Computed Binding Determinants of a Minibinder against a DUF4325 Domain-Containing Protein

The site considered here poses a problem of mixed chemistry. Positively charged arginines lie close to polar loop residues and exposed backbone, and between them are small nonpolar and aromatic surfaces. A binder has to answer the charge and the polar groups without giving up close packing on the rest. The target was a DUF4325 domain-containing protein from Alphaproteobacteria, and the binder was a small, strongly acidic helical protein. All structures and all effects described below were computed with a structure prediction model, and none has been confirmed by experiment.

Target sequence: MAAIDLEELTQGKVHNLSGRLRGIAARERFGLDGLDGSGDPVEIRIPDYIYAVTPSFIQGLLGPTLKSLHFDVKAFRDSYRFVAPAVVLEQLERGISAITTSRDIAEIR

Starting binder sequence: DEEEDVEEEFAEVIEWFLDSDLDWLDEDDDEAEVKAFDSMDKILEENPSEEVRRLYQLVAKAIENREINYLRELLEFLQ

The predicted pose of the binder on its target:
Amino acid sequence: MAAIDLEELTQGKVHNLSGRLRGIAARERFGLDGLDGSGDPVEIRIPDYIYAVTPSFIQGLLGPTLKSLHFDVKAFRDSYRFVAPAVVLEQLERGISAITTSRDIAEIR
Amino acid sequence: DEEEDVEEEFAEVIEWFLDSDLDWLDEDDDEAEVKAFDSMDKILEENPSEEVRRLYQLVAKAIENREINYLRELLEFLQ
Repeated sequence: MAAIDLEELTQGKVHNLSGRLRGIAARERFGLDGLDGSGDPVEIRIPDYIYAVTPSFIQGLLGPTLKSLHFDVKAFRDSYRFVAPAVVLEQLERGISAITTSRDIAEIR
Repeated sequence: DEEEDVEEEFAEVIEWFLDSDLDWLDEDDDEAEVKAFDSMDKILEENPSEEVRRLYQLVAKAIENREINYLRELLEFLQ
């Protein structure tokens, strides 16, 4: 299991994870494209001083992963694990669900 | 009054957020949230305390959950 610690990005000074471009930059910094291709599960640790994570940041960080899994939430949960404060875990769950639900709706239409 | 100054700073963030365009409802657009959260990062870093941290968390949760009426109530309380 590969481990990613967002402390390396936030350094105790940033208390939010927001913005799609910031999510894209974080994805590039941690090499998630490569990890996704390897097939190893990924653990993402989010520091306890982060109080907000937005759907746009999640889309930038994890959108390509979700797309490569055809927006299959079960497959995503088998591949990714989060270690984070409870409020952040709720925000992550909502953001991932929003991304996959919008895709499912668009495919039905 | 230091506590009231911090509350006024949070009130300004909430007021600005409530006046912002609803473009943050678009799938890719959280610009208003980013600006609000970055402003609150600055307030907390300049005034580190448990009370400021709790206020940040409260406002951030309301913004994340789109609790507009609660944000208006909170704005009124902080003013």

In the starting model, one face of the binder's second helix met the target's first loop. Binder Asp38 formed a salt bridge with target Arg22 and a hydrogen bond to target Asn16, while binder Asp41 bonded to target His15 and Asn16. Just before that helix, binder Asp30 reached target Gly19, Thr54 and Ser56. The third helix covered the target's second loop, with binder Tyr56 on His15 and Tyr51 and binder Glu64 near Ala52 and Gln91. This design was the first parent.

The first variant carried Asp30→His + Glu64→Gln. It was predicted to impair binding severely, and the parent was kept. Asp30 had hydrogen-bonded to the backbone of target Gly19 and to Thr54, and had packed against Ser56; His30 held no lasting contact. Gln64 kept the bond to the backbone of target Val53 and added one to Gln91, but lost its packing on Ala52. The loss of the acidic side chain's bonds at position 30 probably contributed, although the two changes were not separated.

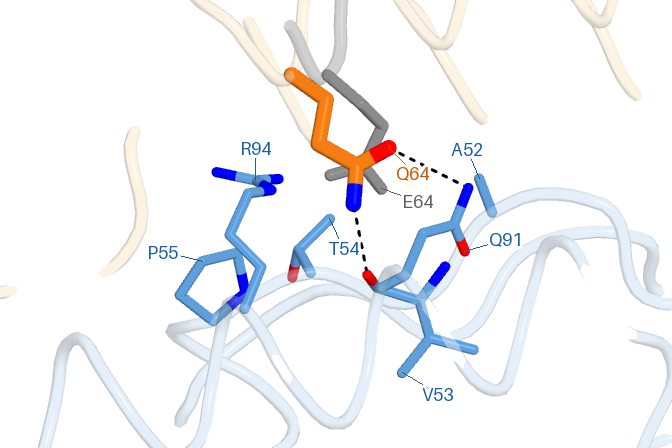
Close-up of Glu64→Gln, with the old side chain in gray, the new one in orange and target residues Ala52, Val53, Thr54, Pro55, Gln91 and Arg94 in blue. Throughout, dashed lines are the polar contacts of just the one model drawn; only those that persist from model to model count as bonds in the text.

The next variant combined Asp28→Val in the loop with Ala60→Ser on the third helix. Computed binding went down sharply, so the parent stood. Both original residues had made only marginal contacts, Asp28 with target Arg20 and Ser56, and Ala60 with Tyr51 and Ala52. Valine cannot pair with an arginine's charge. Nearby, Asp30 lost its bond to target Thr54 and its packing on Ser56, and Tyr56 came away from His15. These wider losses may explain more than the two small contacts themselves.

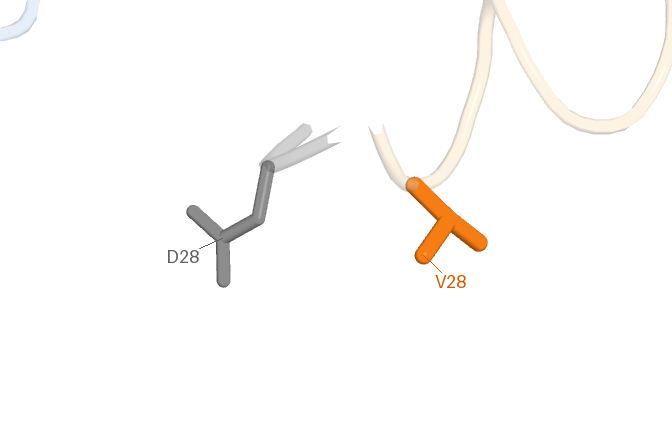
Close-up of Asp28→Val, with the old binder laid onto the new pose; no target residue is close enough to be drawn.

Four changes followed together: Asp28→Glu + Val34→Thr + Asp41→Asn + Glu45→Ser. The variant scored far below the parent and was dropped. In the parent, Val34 packed on target Ser18, Asp41 bonded to His15 and Asn16, and Glu45 bonded to His15. The model did not settle on a reliable placement for the variant, so no new contacts could be read. Two acidic groups facing target His15 had been neutralized, which is a possible cause but not an isolated one.

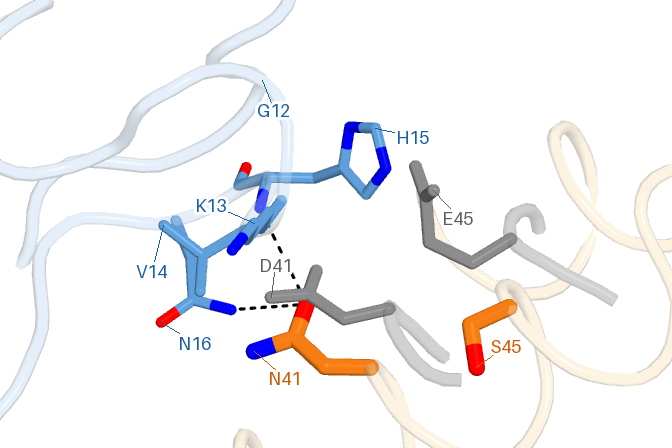
Close-up of Asp41→Asn and Glu45→Ser, with target residues Gly12, Lys13, Val14, His15 and Asn16.

Another four-part variant carried Phe37→Tyr + Arg53→Val + Ala60→Ile + Glu64→Asp. It was predicted to be strongly deleterious, and the parent remained. Tyr37 still packed on target Asn16 and Thr54 and gained Ser18, but left Ala52. Val53 kept its packing on Tyr51, and Ile60 packed on Ala52. The shorter Asp64 gave up Ala52, Gln91 and the bond to the Val53 backbone, touching Pro55 instead. Hydrogen bonds from binder Asp30 to Thr54 and from Asp38 to Asn16 also disappeared, and this loss of polar contacts plausibly outweighed the added packing.

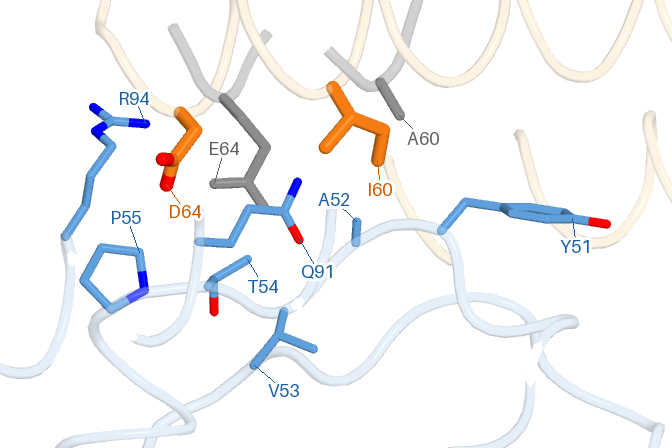
Close-up of Glu64→Asp and Ala60→Ile, with target residues Tyr51, Ala52, Val53, Thr54, Pro55, Gln91 and Arg94.

The variant Asp23→Lys + Asp26→Gly + Glu33→Asp + Glu64→Val was predicted to improve binding, and it became the new parent. Residues 23 and 26 lay in the loop without steady target contact before or after, and residue 33 only grazed target Thr54 in both forms. Val64 lost the hydrogen bond to the Val53 backbone but still packed on Ala52 and Gln91. An uncharged, nonpolar side chain may suit that packing surface better than a carboxylate, though the gain belongs to the set of four.

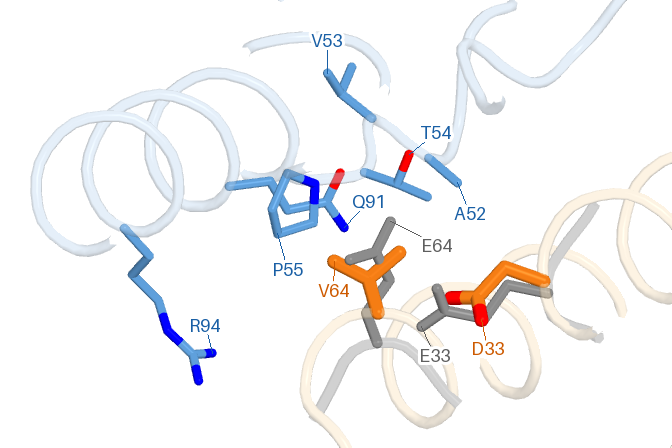
Close-up of Glu64→Val and Glu33→Asp, with target residues Ala52, Val53, Thr54, Pro55, Gln91 and Arg94.

From this parent came Leu25→Thr + Asp30→Leu + Asp38→Gln + Ala60→Tyr. Computed binding fell heavily, and the variant was not carried forward. Asp30 had bonded to target Gly19 and Thr54, and Asp38 had held Arg22 and Asn16; leucine and glutamine carry no charge with which to replace them. Leu25 had no steady contact, and Ala60 only a slight one. The variant's placement was too uncertain to show what the new side chains did, so the loss of charge remains a likely but unproven reason.

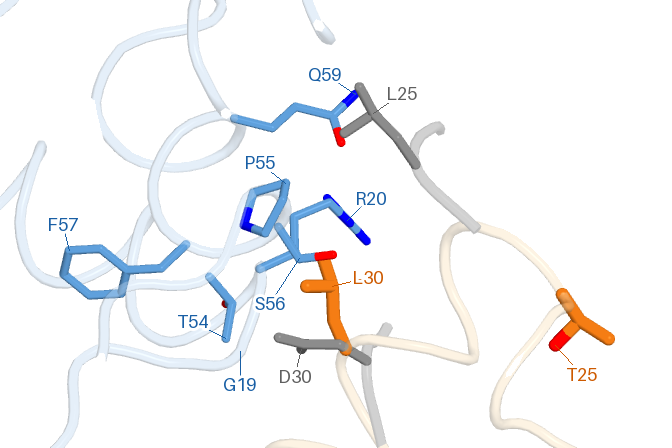
Close-up of Asp30→Leu and Leu25→Thr, with the variant laid onto the earlier design's pose and target residues Gly19, Arg20, Thr54, Pro55, Ser56, Phe57 and Gln59.

A single change, Phe37→Leu, was then made on the second helix. It was predicted to be beneficial and gave a new parent. Phe37 had packed on target Asn16, Ser18, Ala52 and Thr54, whereas Leu37 kept only Asn16 and Ala52. Elsewhere, binder Leu25 came to rest on target Ile105. A smaller nonpolar side chain may fit this part of the interface better than a bulky aromatic ring, even with fewer neighbors.

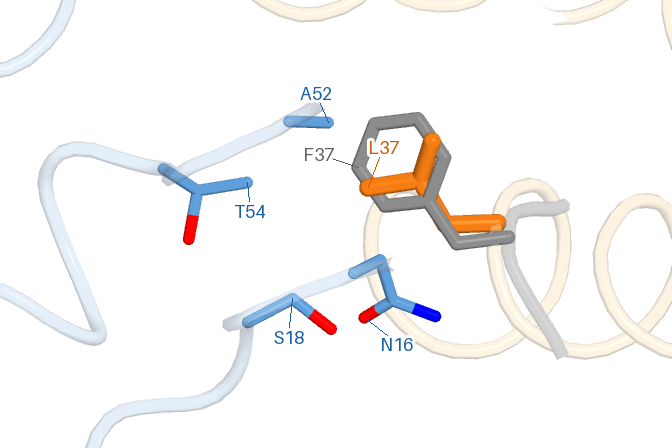
Close-up of Phe37→Leu, with target residues Asn16, Ser18, Ala52 and Thr54.

Tyr56→Phe, on the third helix, removed one hydroxyl group. The variant scored below the parent, which was retained. Phe56 packed on target His15 and Tyr51 just as the tyrosine had, so its own contacts do not explain the result. Binder Asp41 gained contacts with Val14 and Asn16, but Leu25, Leu37 and Asn65 lost packing on Ile105, Ala52 and Arg94 respectively.

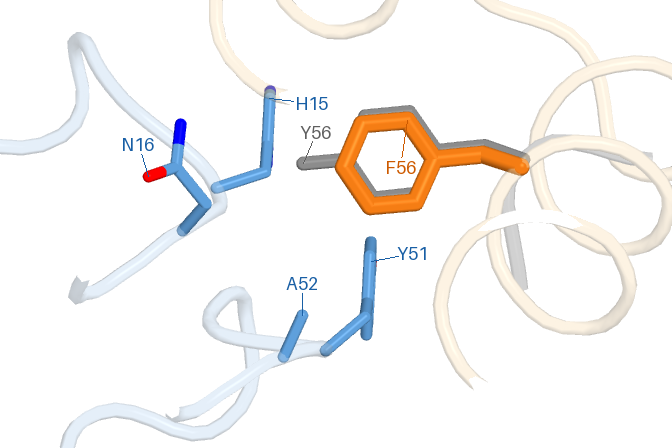
Close-up of Tyr56→Phe, with target residues His15, Asn16, Tyr51 and Ala52.

Leu44→Pro placed a proline within the second helix. It was predicted to impair binding, and the parent was kept. Pro44 still packed on target His15, but the whole pose shifted, and packing by Leu37 on Ala52 and by Val64 on Gln91 was lost. Proline fits poorly inside a helix, so a disturbed backbone is a reasonable inference.

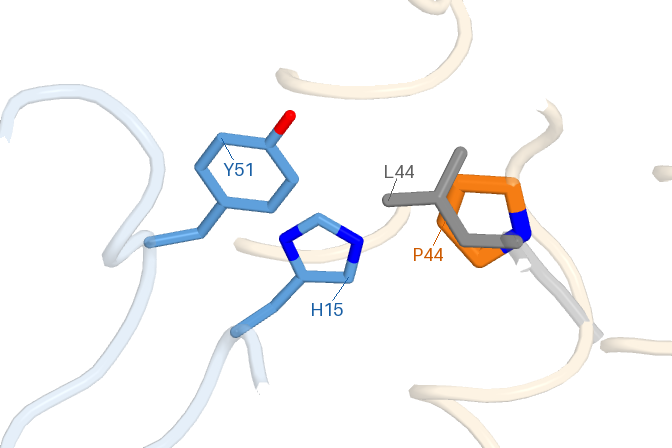
Close-up of Leu44→Pro, with target residues His15 and Tyr51.

Tyr56→Phe returned in the pair Asp38→Ser + Tyr56→Phe. Computed binding dropped by a large margin, and the parent again stood. Phe56 kept its packing on target His15 and Tyr51. Ser38 only brushed Asn16 and Arg22, where Asp38 had made a hydrogen bond and a salt bridge. Since Tyr56→Phe alone had done less harm, the loss of the charged group at position 38 probably added to the damage.

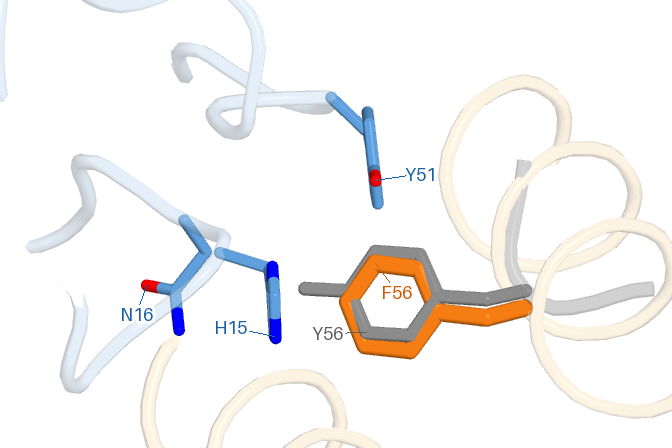
Close-up of Tyr56→Phe, with target residues His15, Asn16 and Tyr51.

The following variant held Trp24→Phe + Leu44→Met + Val64→Leu + Asn65→Gln. It was predicted to be severely deleterious and was set aside. Phe24 gained packing on target Pro55, Ser56 and Gln59, and Met44 stayed on His15. Leu64 exchanged Ala52 for Thr54, while Gln65 kept its bond to Arg94 but not its packing there. The pose shifted, and binder Glu67 moved onto Pro55 and Ser56. The new contacts evidently did not compensate, and nothing in the modelled interface singles out one change as the cause.

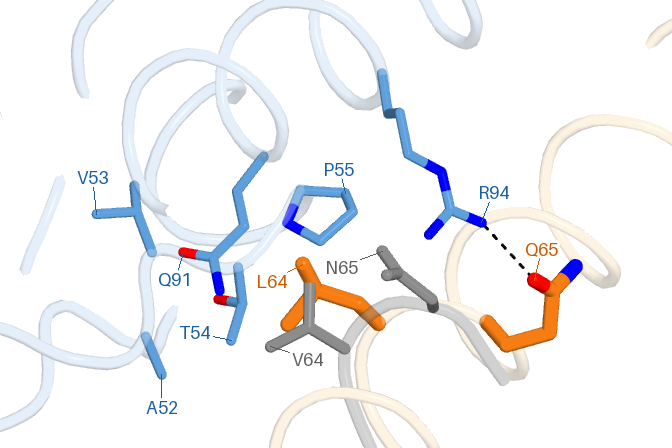
Close-up of Val64→Leu and Asn65→Gln, with target residues Ala52, Val53, Thr54, Pro55, Gln91 and Arg94.

Asp19→Glu, on the first helix, was predicted to be neutral, and the parent was left unchanged. Neither side chain had a steady target contact. The change kept the charge and only lengthened the side chain, which fits the absence of an effect.

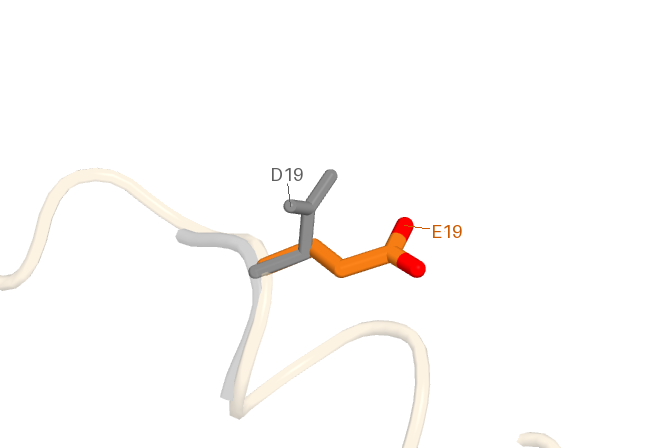
Close-up of Asp19→Glu; no target residue is close enough to be drawn.

Asp1→Ser + Lys61→Asn paired a change at the chain's start with one on the third helix. The variant scored above its parent and replaced it. Residue 1 made no steady contact in either form. Lys61 had only skimmed target Val87 and Gln91, whereas Asn61 hydrogen-bonded to Gln91. Salt bridges also appeared from binder Asp28 to Arg20 and from Glu67 to Arg94. The compact polar side chain at 61 may have helped, but the pair was not tested apart.

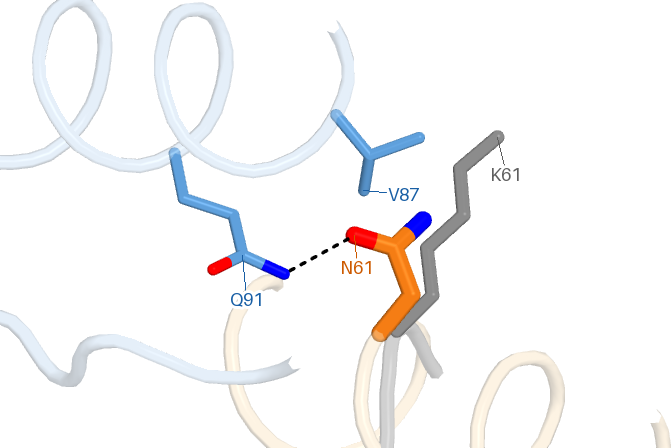
Close-up of Lys61→Asn, with target residues Val87 and Gln91.

On this new parent, Asp28→Tyr + Tyr56→Ile left computed binding essentially level, and the parent was retained. Asp28's salt bridge with target Arg20 gave way to a hydrogen bond from the backbone of Tyr28. Ile56 kept Tyr51 but lost His15. Binder Trp24 and Leu25 gained contacts with Pro55, Ser56 and Gln59, which may have offset these losses. The neutral total could hide opposing effects.

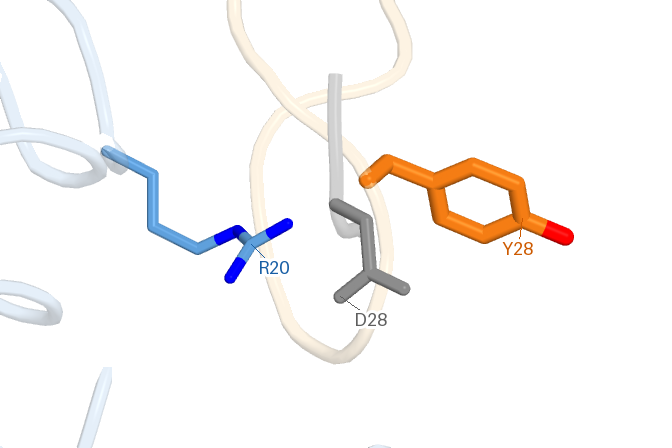
Close-up of Asp28→Tyr, with target residue Arg20.

Asn65→Gln was next tried alone, adding one methylene to the side chain. It was predicted to impair binding greatly, and the parent stayed. Asn65 had packed on target Arg94; Gln65 hydrogen-bonded to it. Yet the pose shifted, the salt bridge from binder Glu67 to Arg94 was lost, and Leu37 left Ala52. The longer side chain may have displaced these neighbors, so a new bond at one position came with losses at others.

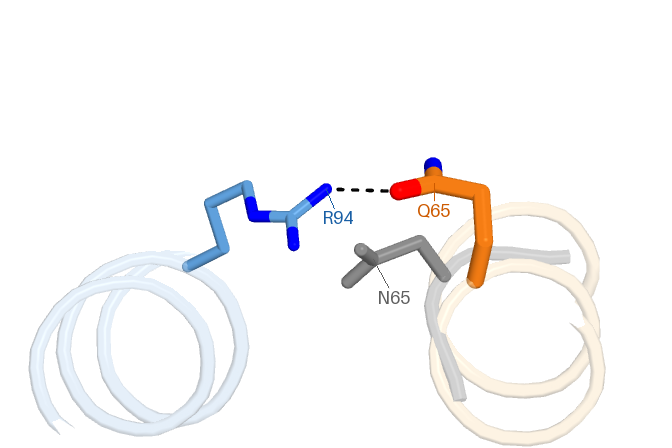
Close-up of Asn65→Gln, with target residue Arg94.

Lys23→Tyr + Asp30→Ser + Leu44→Ser + Gln57→Asn then altered both helices and the loop. Computed binding went down steeply, and nothing was carried forward. Tyr23, like Lys23, made no steady contact, and Asn57 kept the packing on target Tyr51. Ser30 lost every steady contact that Asp30 had made with Gly19, Thr54 and Ser56, and Ser44 barely reached His15. Loss of the acid at 30 and of nonpolar bulk at 44 are both plausible causes.

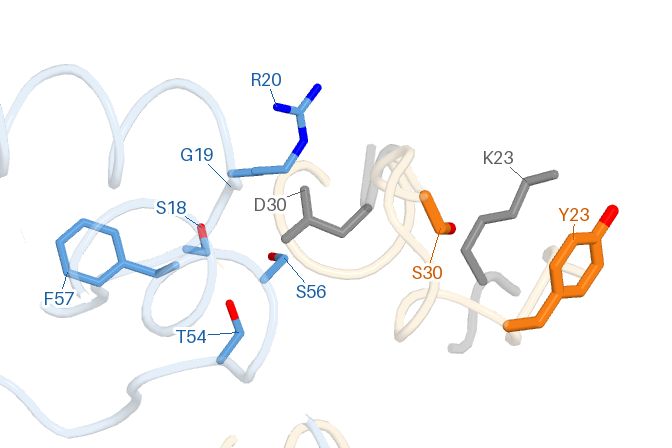
Close-up of Asp30→Ser and Lys23→Tyr, with target residues Ser18, Gly19, Arg20, Thr54, Ser56 and Phe57.

Ala60→Gln put a long polar side chain on the third helix. The variant scored below the parent and was rejected. Gln60 bonded to the backbone of target Tyr51 and to Gln91 and packed on Ala52, all more than alanine had done. However, Asp28 lost its salt bridge with Arg20, Tyr56 left His15 and Val64 left Ala52. The larger side chain probably crowded a spot where alanine had let its neighbors pack.

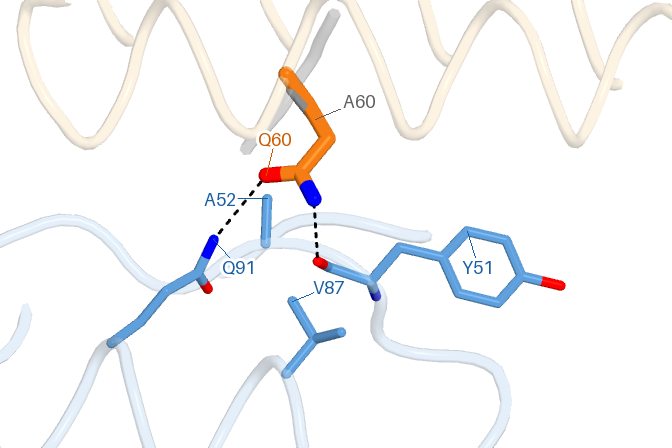
Close-up of Ala60→Gln, with target residues Tyr51, Ala52, Val87 and Gln91.

Asp38→Glu + Leu44→Thr changed two contact positions on the second helix. The pair was predicted to be deleterious, and the parent was kept. Glu38 preserved the salt bridge with target Arg22 but lost the hydrogen bond to Asn16, and Thr44 only touched His15 where Leu44 had packed. Equal charge at a different length did not reproduce aspartate's contacts, though the share of each change is unknown.

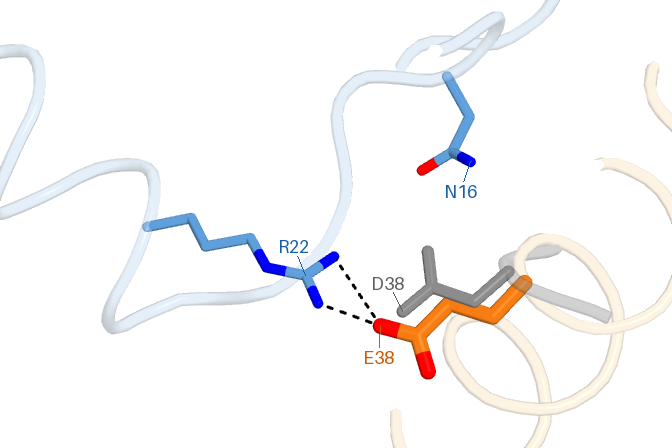
Close-up of Asp38→Glu, with target residues Asn16 and Arg22.

The best design was therefore the parent that arose with Asp1→Ser + Lys61→Asn. It also carried Asp23→Lys, Asp26→Gly, Glu33→Asp, Phe37→Leu and Glu64→Val, and its computed binding was far above that of the starting design.

Best binder sequence: SEEEDVEEEFAEVIEWFLDSDLKWLGEDDDEADVKALDSMDKILEENPSEEVRRLYQLVANAIVNREINYLRELLEFLQ

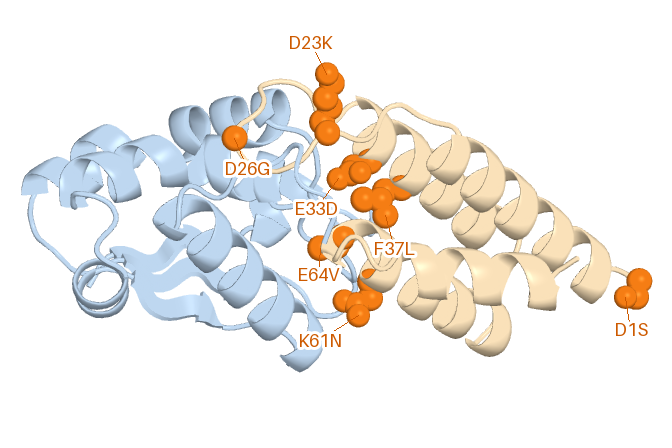
The whole final complex, with the target in pale blue, the binder in pale orange and the side chains that differ from the start as orange spheres.

Taken together, the predictions favor a binder that meets this target with short acidic side chains at its polar edge and modest nonpolar ones beside them. Aspartate at binder position 30 served target Gly19, Thr54 and Ser56, and every variant that replaced it fell far behind, always with other changes present. Aspartate at 38 served Asn16 and Arg22; serine, glutamine and glutamate all appeared in weaker variants, again never alone. Aspartate at 41 made similar polar contacts with His15 and Asn16, but its replacement was tested only within a larger set.

Between these positions, leucine at 37 is the best-supported nonpolar choice, because it was favored when changed alone. Leucine at 44 packed on His15, and proline there is best avoided. Valine at 64 belonged to a favorable set, while glutamine, aspartate and leucine appeared only in poor ones. On the third helix, the predictions favor alanine at 60 and asparagine at 65, since glutamine was unfavorable at each when tested alone. Asparagine at 61 is promising but unseparated from its partner. Tyrosine at 56 was preferred to phenylalanine, yet isoleucine was tolerated alongside Asp28→Tyr, so its role stays uncertain. Above all, an added contact is a poor guide by itself: several variants gained hydrogen bonds or packing and still scored lower, often as established contacts elsewhere were lost.